Reading a nanobody interface on a 2Fe-2S ferredoxin

The surface covered by this nanobody is mostly loop, with a short stretch of helix and some neighbouring strands. It mixes prolines and small nonpolar side chains with acidic and basic ones. It belongs to a 2Fe-2S ferredoxin from Pseudomonadota, a small iron-sulfur electron carrier.

Target sequence: MPTITFITAEGKEHAVTAEIGRSVMEIALEKSIPGVVAECNGSAACATCHCYFDPAFVEAIGPIGEHESDMLDFTASPRRPESRLSCQIRVADALHGMTVRIPAVQ

Starting nanobody: QVQLVESGGGLVQAGGSLRLSCAASRSLSIFDVVGWYRQAPGKQRELVADIDDDGSTMYADSVKGRFTIARDNAKNTAYLQMNSLKPEDTAVYYCNAVRYGERPRALWGQGTQVTVSS

A model of the two together, with the target as the first chain:
């Protein structure tokens, strides 16, 4: 199972093993990672699961969809090129070693 | 295709400084994010710092306040200024450039060795 490392806004690292096929948001919630909120339960109808994803994994993560991109303009933390809604990113073997930075505010 | 070539690595005493350069063979401005990663023997590659096309930066906590990333699109070069170096900074440092969009791409340099002696 891939290892994903969540980095909180305070800089604390939480390395977890992640079940393939689950969303990154679901893994963060199951492991009680501080700072991840999921007000829409992963529907992508709100922007409360925003995280910064390691740019090195851009090919494995794949392109952003138009709806997700529109929602990212409304995140509480600044949008960056590496911003994604964590509910939209599925765990796969290709994501092993990825770091995910959690914004200070959701 | 664009190629990335790192330079500026070497051996330095603890507390010293090095400046790494990453030269792109073509326009660096086509990339949304340029960054530096490092990998020590037997460890996973980790992000050190990155900078987007607006100049916004991110740093690993282990390097905050000691390292500075800069991007000079006019020279097609990115830089990593490394100050107050520690033995734990010893690694191969890789430049990385990322373009998002319909066909996301990540490009890597060959790496440059940085060794910090105690």
């Amino acid at each position: 199972m891939p290892t994903i490392t969540f980095i909180t806004a305070e800089g604390k690292e939480h390395a977890v093993t992640a079940e393939i096929g689950r969303s990154v948001m679901e893994i963060a919630l199951e492991k009680s990672i501080p700072g991840v909120v999921a007000e829409c339960n992963g529907s992508a109808a709100c922007a409360t699961c925003h995280c910064y994803f390691d740019p090195a994994f851009v090919e494995a993560i794949g392109p952003i969809g138009e709806h997700e991109s529109d929602m990212l303009d409304f995140t509480a933390s600044p949008r960056r090129p590496e911003s994604r809604l964590s509910c939209q990113i599925r765990v796969a073997d290709a994501l092993h070693g990825m770091t995910v930075r959690i914004p200070a505010v959701q | 295709q664009v190629q990335l070539v790192e330079s500026g690595g070497g051996l330095v005493q603890a507390g010293g400084s090095l400046r790494l350069s990453c030269a792109a063979s073509r326009s660096l401005s086509i990339f949304d994010v340029v960054g530096w990663y490092r990998q020590a023997p037997g460890k996973q590659r980790e992000l050190v710092a990155d900078i987007d096309d607006d100049g916004s930066t991110m740093y690993a906590d282990s390097v905050k306040g000691r390292f500075t990333i800069a991007r000079d699109n006019a020279k097609n070069t990115a830089y990593l200024q490394m100050n107050s170096l520690k033995p734990e900074d010893t690694a191969v440092y890789y430049c990385n450039a990322v373009r998002y969009g319909e066909r996301p791409r990540a490009l890597w340099g060959q790496g440059t060795q940085v060794t910090v002696s105690s």

All structures here are computed, and every effect on binding is a model's judgement of the interface rather than a measurement. Numbering runs sequentially along each chain, without an antibody numbering scheme. Each round makes one or more replacements in the parent sequence, meaning the best nanobody so far, and is compared with it.

What happens to binding with D50E+A106K? It is predicted to get much weaker. In the parent, D50 in CDR2 forms a salt bridge with target R80 while lying near the like charge of E82, and A106 in CDR3 hydrogen bonds through its backbone to target E59. The variant cannot be placed reliably on the target. Both new side chains are longer and may fit poorly, but their effects cannot be separated.

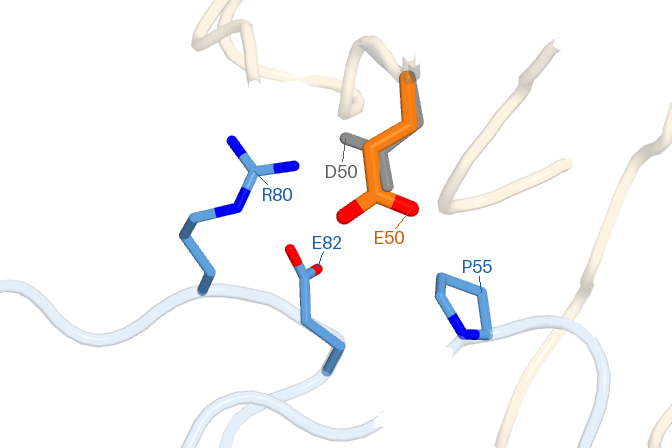
D50E near target P55, R80 and E82, overlaid on the parent's pose, with the old side chain gray, the new one orange and target residues blue. In every panel, a dashed line is a polar contact in that particular model; some don't hold up in repeat predictions, and the text doesn't count them.

Would L28I+M58F+R105K be expected to raise or lower binding? Lower it, most likely. M58 in CDR2 rests against target R80 and R101, while L28 in CDR1 has no lasting contact and R105 in CDR3 only grazes target V58 and E59. Position 58 is the most involved, but with three replacements and no dependable model of the complex, the cause stays open.

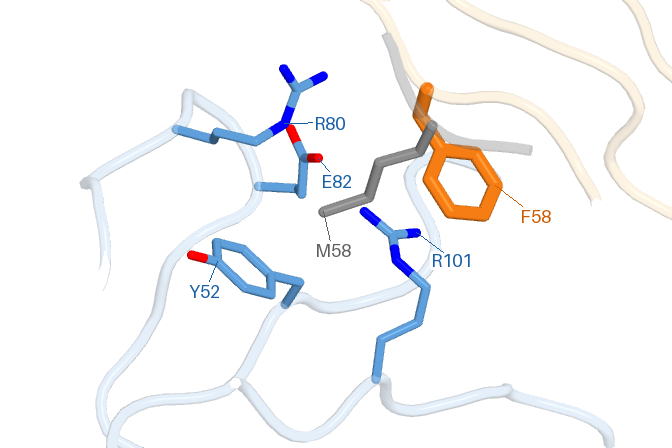
M58F beside the target's Y52, R80, E82 and R101.

Is there any binding penalty from V98T+R105A? Yes, a penalty is predicted. V98 in CDR3 sits against target P55 and V58, and R105 is peripheral. Threonine would bring a hydroxyl to a nonpolar contact, a plausible cost, although the lost arginine could also matter and the variant's position is uncertain.

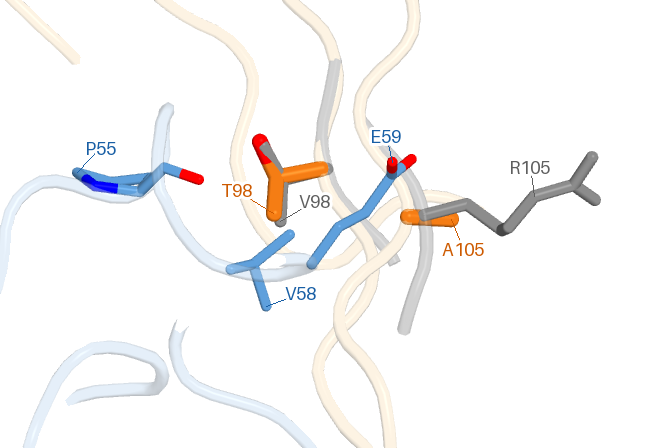
V98T+R105A on the parent's pose, with target P55, V58 and E59.

Should we worry about T57V+P104S? Yes, binding is predicted to worsen sharply. T57 in CDR2 just brushes target R80, whereas P104 in CDR3 lies against target V58, G62 and P63. Serine offers less nonpolar surface than proline and may loosen the loop. That remains an inference, since no trustworthy pose emerges and T57V comes with it.

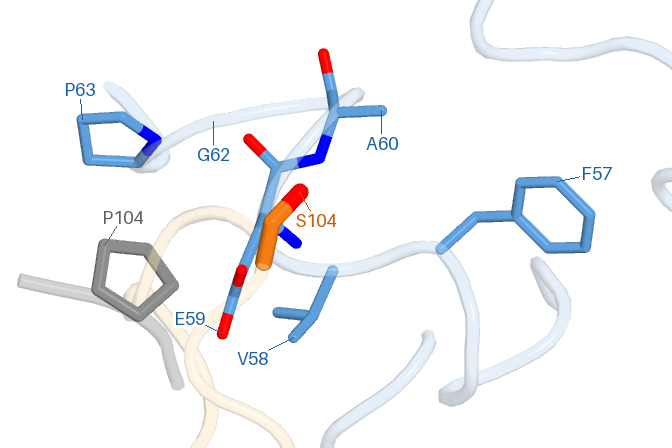
P104S on the parent's pose, near target V58, E59, G62 and P63.

What does Y100M+P104W do to binding? Predicted binding falls steeply. The parent's Y100, in CDR3, spans target V58, P81 and E82, and P104 meets V58 too. Trading a flat ring for a flexible chain, and a compact proline for a bulky indole, reshapes both contacts at once. The model finds no convincing placement, so neither can be singled out.

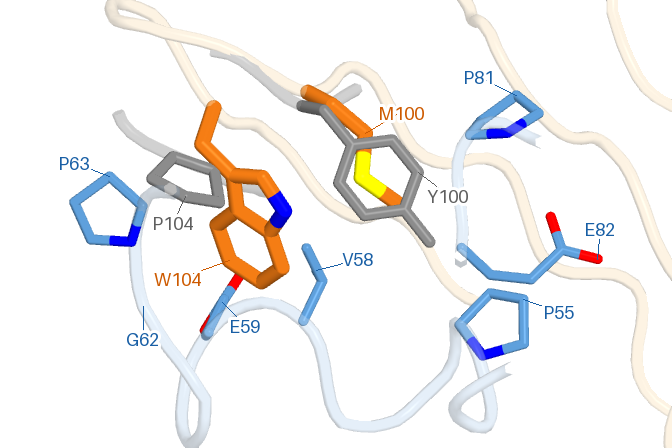
Y100M+P104W on the parent's pose, among target V58, G62, P63, P81 and E82.

Would V98I alone be expected to raise or lower binding? Lower it, and by a lot. Isoleucine adds just one carbon to the valine that touches target P55 and V58, yet the complex is no longer modelled with confidence. The contacts do not reveal why, and the sensitivity may belong to this particular parent.

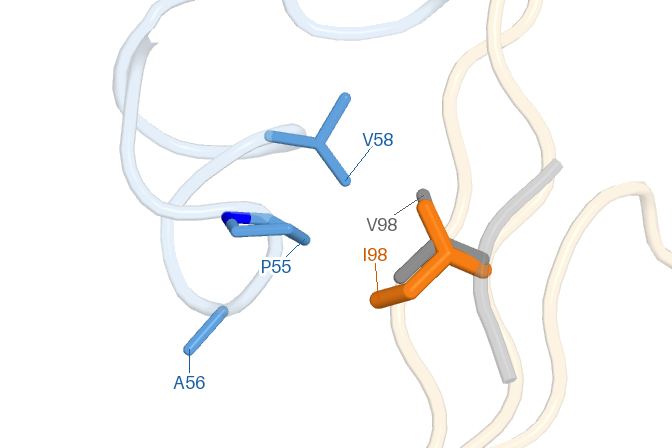
V98I next to target P55, A56 and V58.

Does D50Y+D52Y+R105K carry a binding penalty? No, it brings a large predicted gain. Both CDR2 aspartates previously formed salt bridges with target R80, and D52 also touched P81. Now Y50 lies against target P55 and E82 and hydrogen bonds to E82 and R101, while Y52 covers R80, P81 and E82 and also hydrogen bonds to E82. K105 stays at the fringe, as the arginine did.

The likely explanation is that tyrosines cover more surface and can donate hydrogen bonds to a glutamate that aspartate would repel, though no replacement is isolated here. All three carry forward into the new parent sequence.

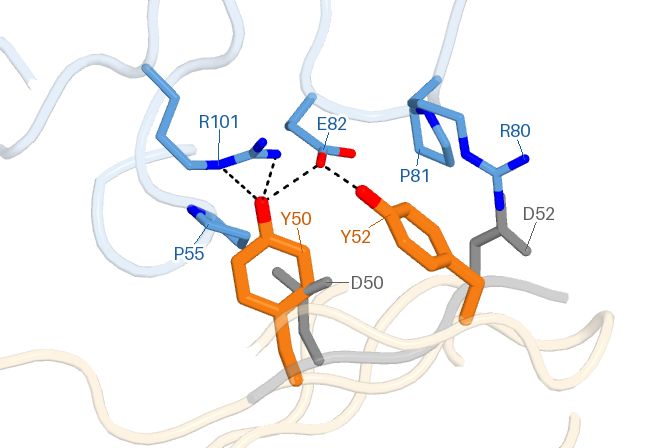
D50Y+D52Y with target P55, R80, P81, E82 and R101.

Is Y50D+A106S cause for concern? No, it seems to leave predicted binding alone. Back as aspartate, position 50 loses its hydrogen bonds and only skims target P55. S106 keeps the backbone bond to target E59, leans against that residue and adds a hydrogen bond to the backbone of A56. Binder N96 and Y100 gain contact with target A56 and P55 respectively, while binder D32 leaves P81 and framework Y37 loses its bond to the A56 backbone. Gains may offset losses, or Y52 may suffice without Y50. The parent stays.

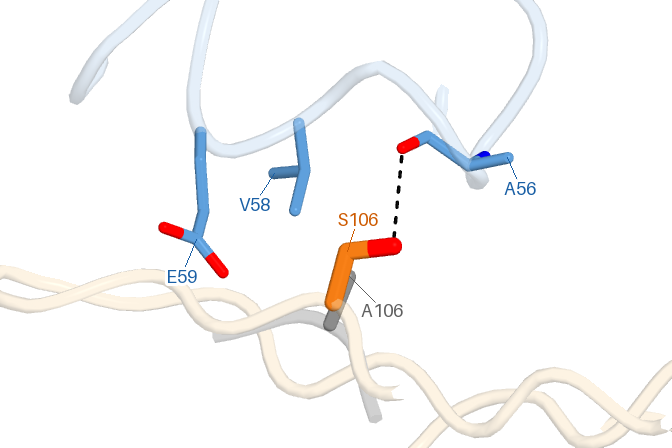
A106S beside target A56, V58 and E59.

What happens if we go with R99S? Very little, as predicted binding is roughly unchanged. This CDR3 position hardly reaches target V58 as either arginine or serine, so its charge and length appear dispensable. The hydrogen bond from binder Y50 to target R101 disappears without evident cost. The replacement is not kept.

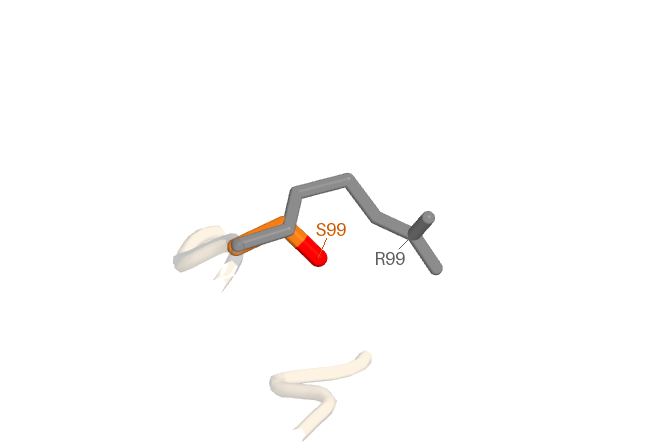
R99S, with no target residue close enough to be drawn.

Is Y52N+V98I expected to raise or lower binding? Neither, most likely. N52 retains only target P81, giving up the tyrosine's contacts with R80 and E82, and I98 meets P55 and V58 as valine did. Binder D32 loses P81 and Y50 loses its bond to R101. The parent stands, but isoleucine at 98 is tolerated in this setting, so its earlier cost is unlikely to reflect a strict size limit. Perhaps Y50 now helps hold the complex together.

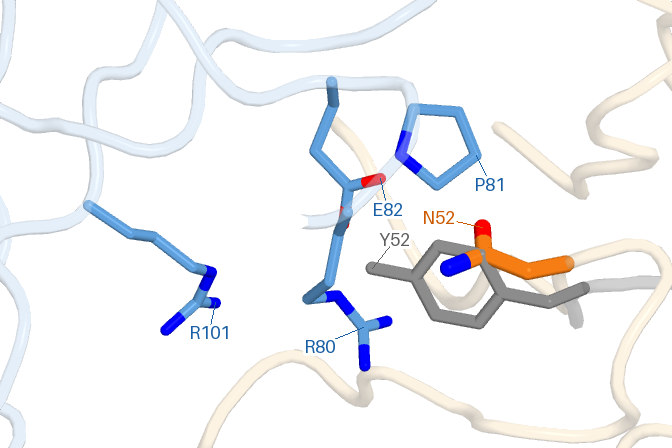
Y52N near target R80, P81, E82 and R101.

Any binding penalty from S56K+A106S? None is predicted, and no bonus either. S56 in CDR2 can hydrogen bond to target R80, whereas lysine, sharing the arginine's charge, makes no lasting contact. S106 again engages target E59 and the A56 backbone, with binder N96 reaching A56 and D32 leaving P81. The serine bond at 56 appears minor, or its loss is compensated. Neither replacement carries forward.

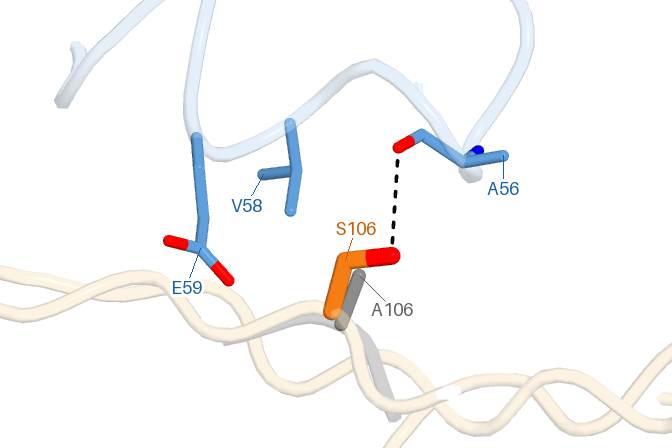
A106S with target A56, V58 and E59.

Should we worry about Y100I? Yes, predicted binding drops heavily. Isoleucine touches the same target residues as tyrosine, V58, P81 and E82. Binder D32 loses P81 and Y37 loses its bond to the A56 backbone, but both losses also accompanied Y50D+A106S without a net cost. The contacts therefore explain little. Tyrosine's particular shape may suit this site in a way that a branched side chain cannot.

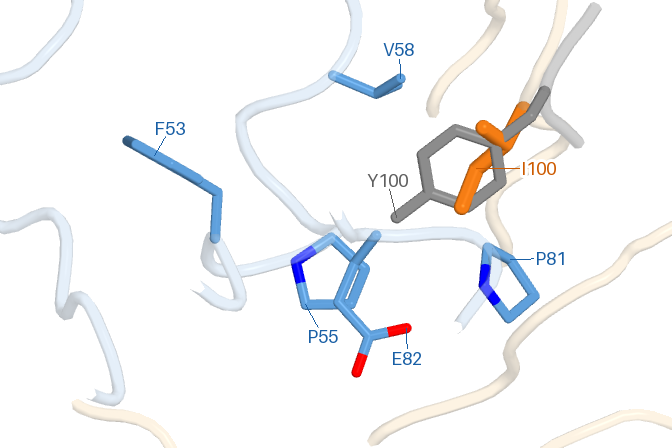
Y100I among target F53, P55, V58, P81 and E82.

What becomes of binding with Y52F+A106S? It is predicted to stay about the same. Without the hydroxyl, F52 loses the hydrogen bond to target E82 and the contact with R80, but still covers P81 and E82. S106 repeats its contacts with target A56 and E59, along with the same shifts at binder N96 and D32. That hydroxyl seems nonessential here, though S106 could mask a loss. The parent is retained.

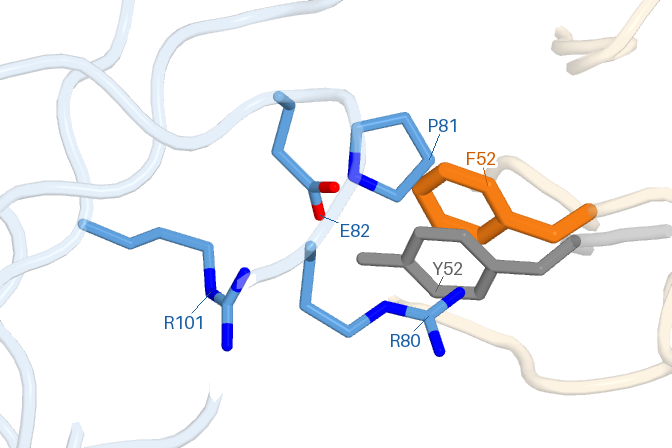
Y52F beside target R80, P81, E82 and R101.

Would we expect Y100W+G101Y to raise or lower binding? Lower it substantially. W100 keeps target V58, P81 and E82, adds P55 and hydrogen bonds to the P81 backbone. Binder position 101, which as glycine grazed target P63, now rests on P81. Meanwhile Y50 loses its hold on target E82 and R101. The added CDR3 bulk may disturb CDR2, or losing glycine may strain the loop. New contacts alone do not make a better design.

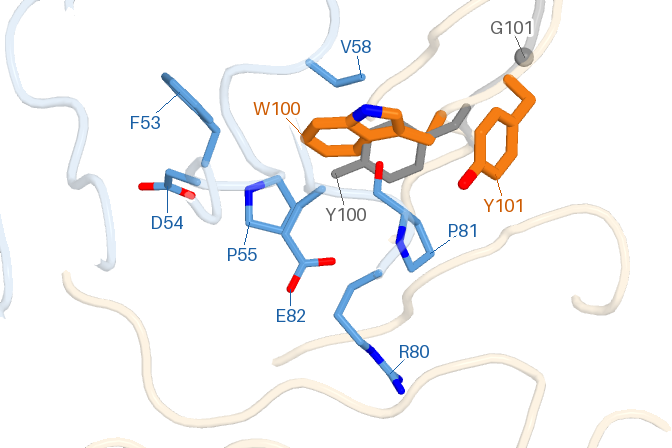
Y100W+G101Y with target P55, V58, R80, P81 and E82.

Does V33I cost any binding? No, it is a predicted bonus. In this parent, V33 in CDR1 touches only target P55. Isoleucine keeps that contact and reaches E82 as well, plausibly filling space beside the glutamate's nonpolar stem. As the sole replacement it earns the credit, and it joins the parent sequence.

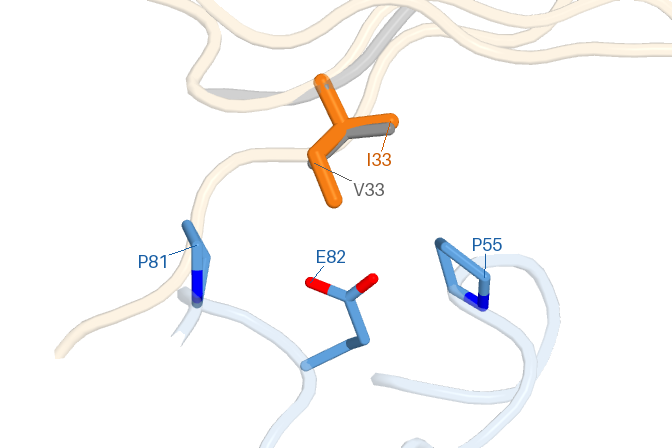
V33I next to target P55, P81 and E82.

Is there reason to worry about Y50N+Y52W+Y100F? Yes, binding is predicted to be much worse. N50 only skims target P55, losing E82 and R101. W52 preserves the tyrosine's contacts, including the hydrogen bond to E82, and F100 keeps its predecessor's partners and adds P55. Binder I33 loses E82, and Y37 loses its bond to the A56 backbone. Since shrinking position 50 was tolerated alongside A106S, it need not be the whole cause. The missing hydroxyl at 100 or the combination itself may matter.

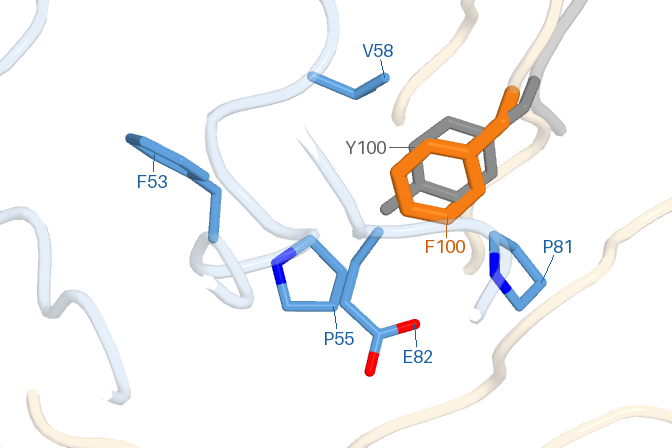
Y100F among target F53, P55, V58, P81 and E82.

What happens to binding with S56D+M58F? It is predicted to improve. S56 has no dependable contact in this parent, and D56 comes just within reach of target R80, where a negative charge should be welcome. M58 touched target R101, and F58 lies against both R101 and I7. Binder Y52 gains a hydrogen bond to R101 and N96 meets A56, while P104 loses G62. Broader nonpolar contact and complementary charge may both help. M58F also appeared in a weaker variant earlier, so context matters. Both replacements are kept.

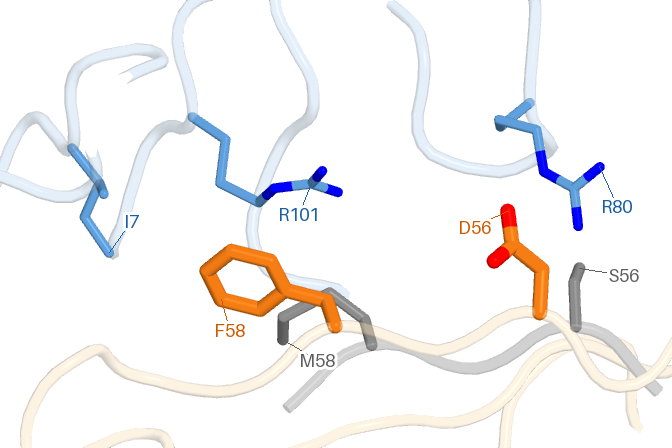
S56D+M58F with target I7, R80 and R101.

That variant is the best design overall, carrying V33I+D50Y+D52Y+S56D+M58F+R105K. Its interface is modelled with confidence, and its predicted binding is far better than that of the starting nanobody.

Final nanobody: QVQLVESGGGLVQAGGSLRLSCAASRSLSIFDIVGWYRQAPGKQRELVAYIYDDGDTFYADSVKGRFTIARDNAKNTAYLQMNSLKPEDTAVYYCNAVRYGERPKALWGQGTQVTVSS

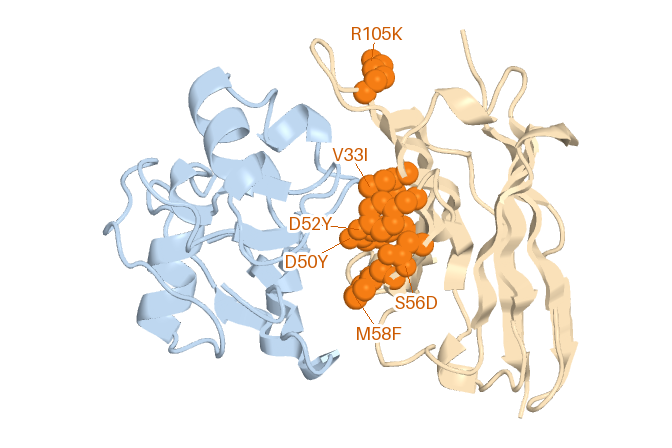
The final complex, with the target pale blue, the binder pale orange and side chains that differ from the start as orange spheres.

For this target, the predictions favor nonpolar cover over P55, V58 and P81, supplied by the binder's I33, V98, Y100 and P104. Tyrosine at 100 is the clearest preference, since every variant without it fares much worse, although only isoleucine is tried alone. Proline at 104 also looks worth keeping, on evidence from paired replacements.

Around target R80, E82 and R101, the predictions favor tyrosines at binder positions 50 and 52 over the original pair of aspartates, though either can be exchanged in some combinations. Phenylalanine at 58 extends the interface to target I7, and acidic side chains suit the rim, where binder D54 forms a salt bridge with R80 and D56 lies nearby. Binder Y37 and W108 support the interface at target A56, and the backbone of A106 bonds to E59.

Position 99 appears permissive, and serine at 106 adds contacts without a predicted net gain in any pairing tried. The predictions argue against extra bulk across binder positions 100 and 101, and against assuming that a replacement behaves alike in every parent sequence.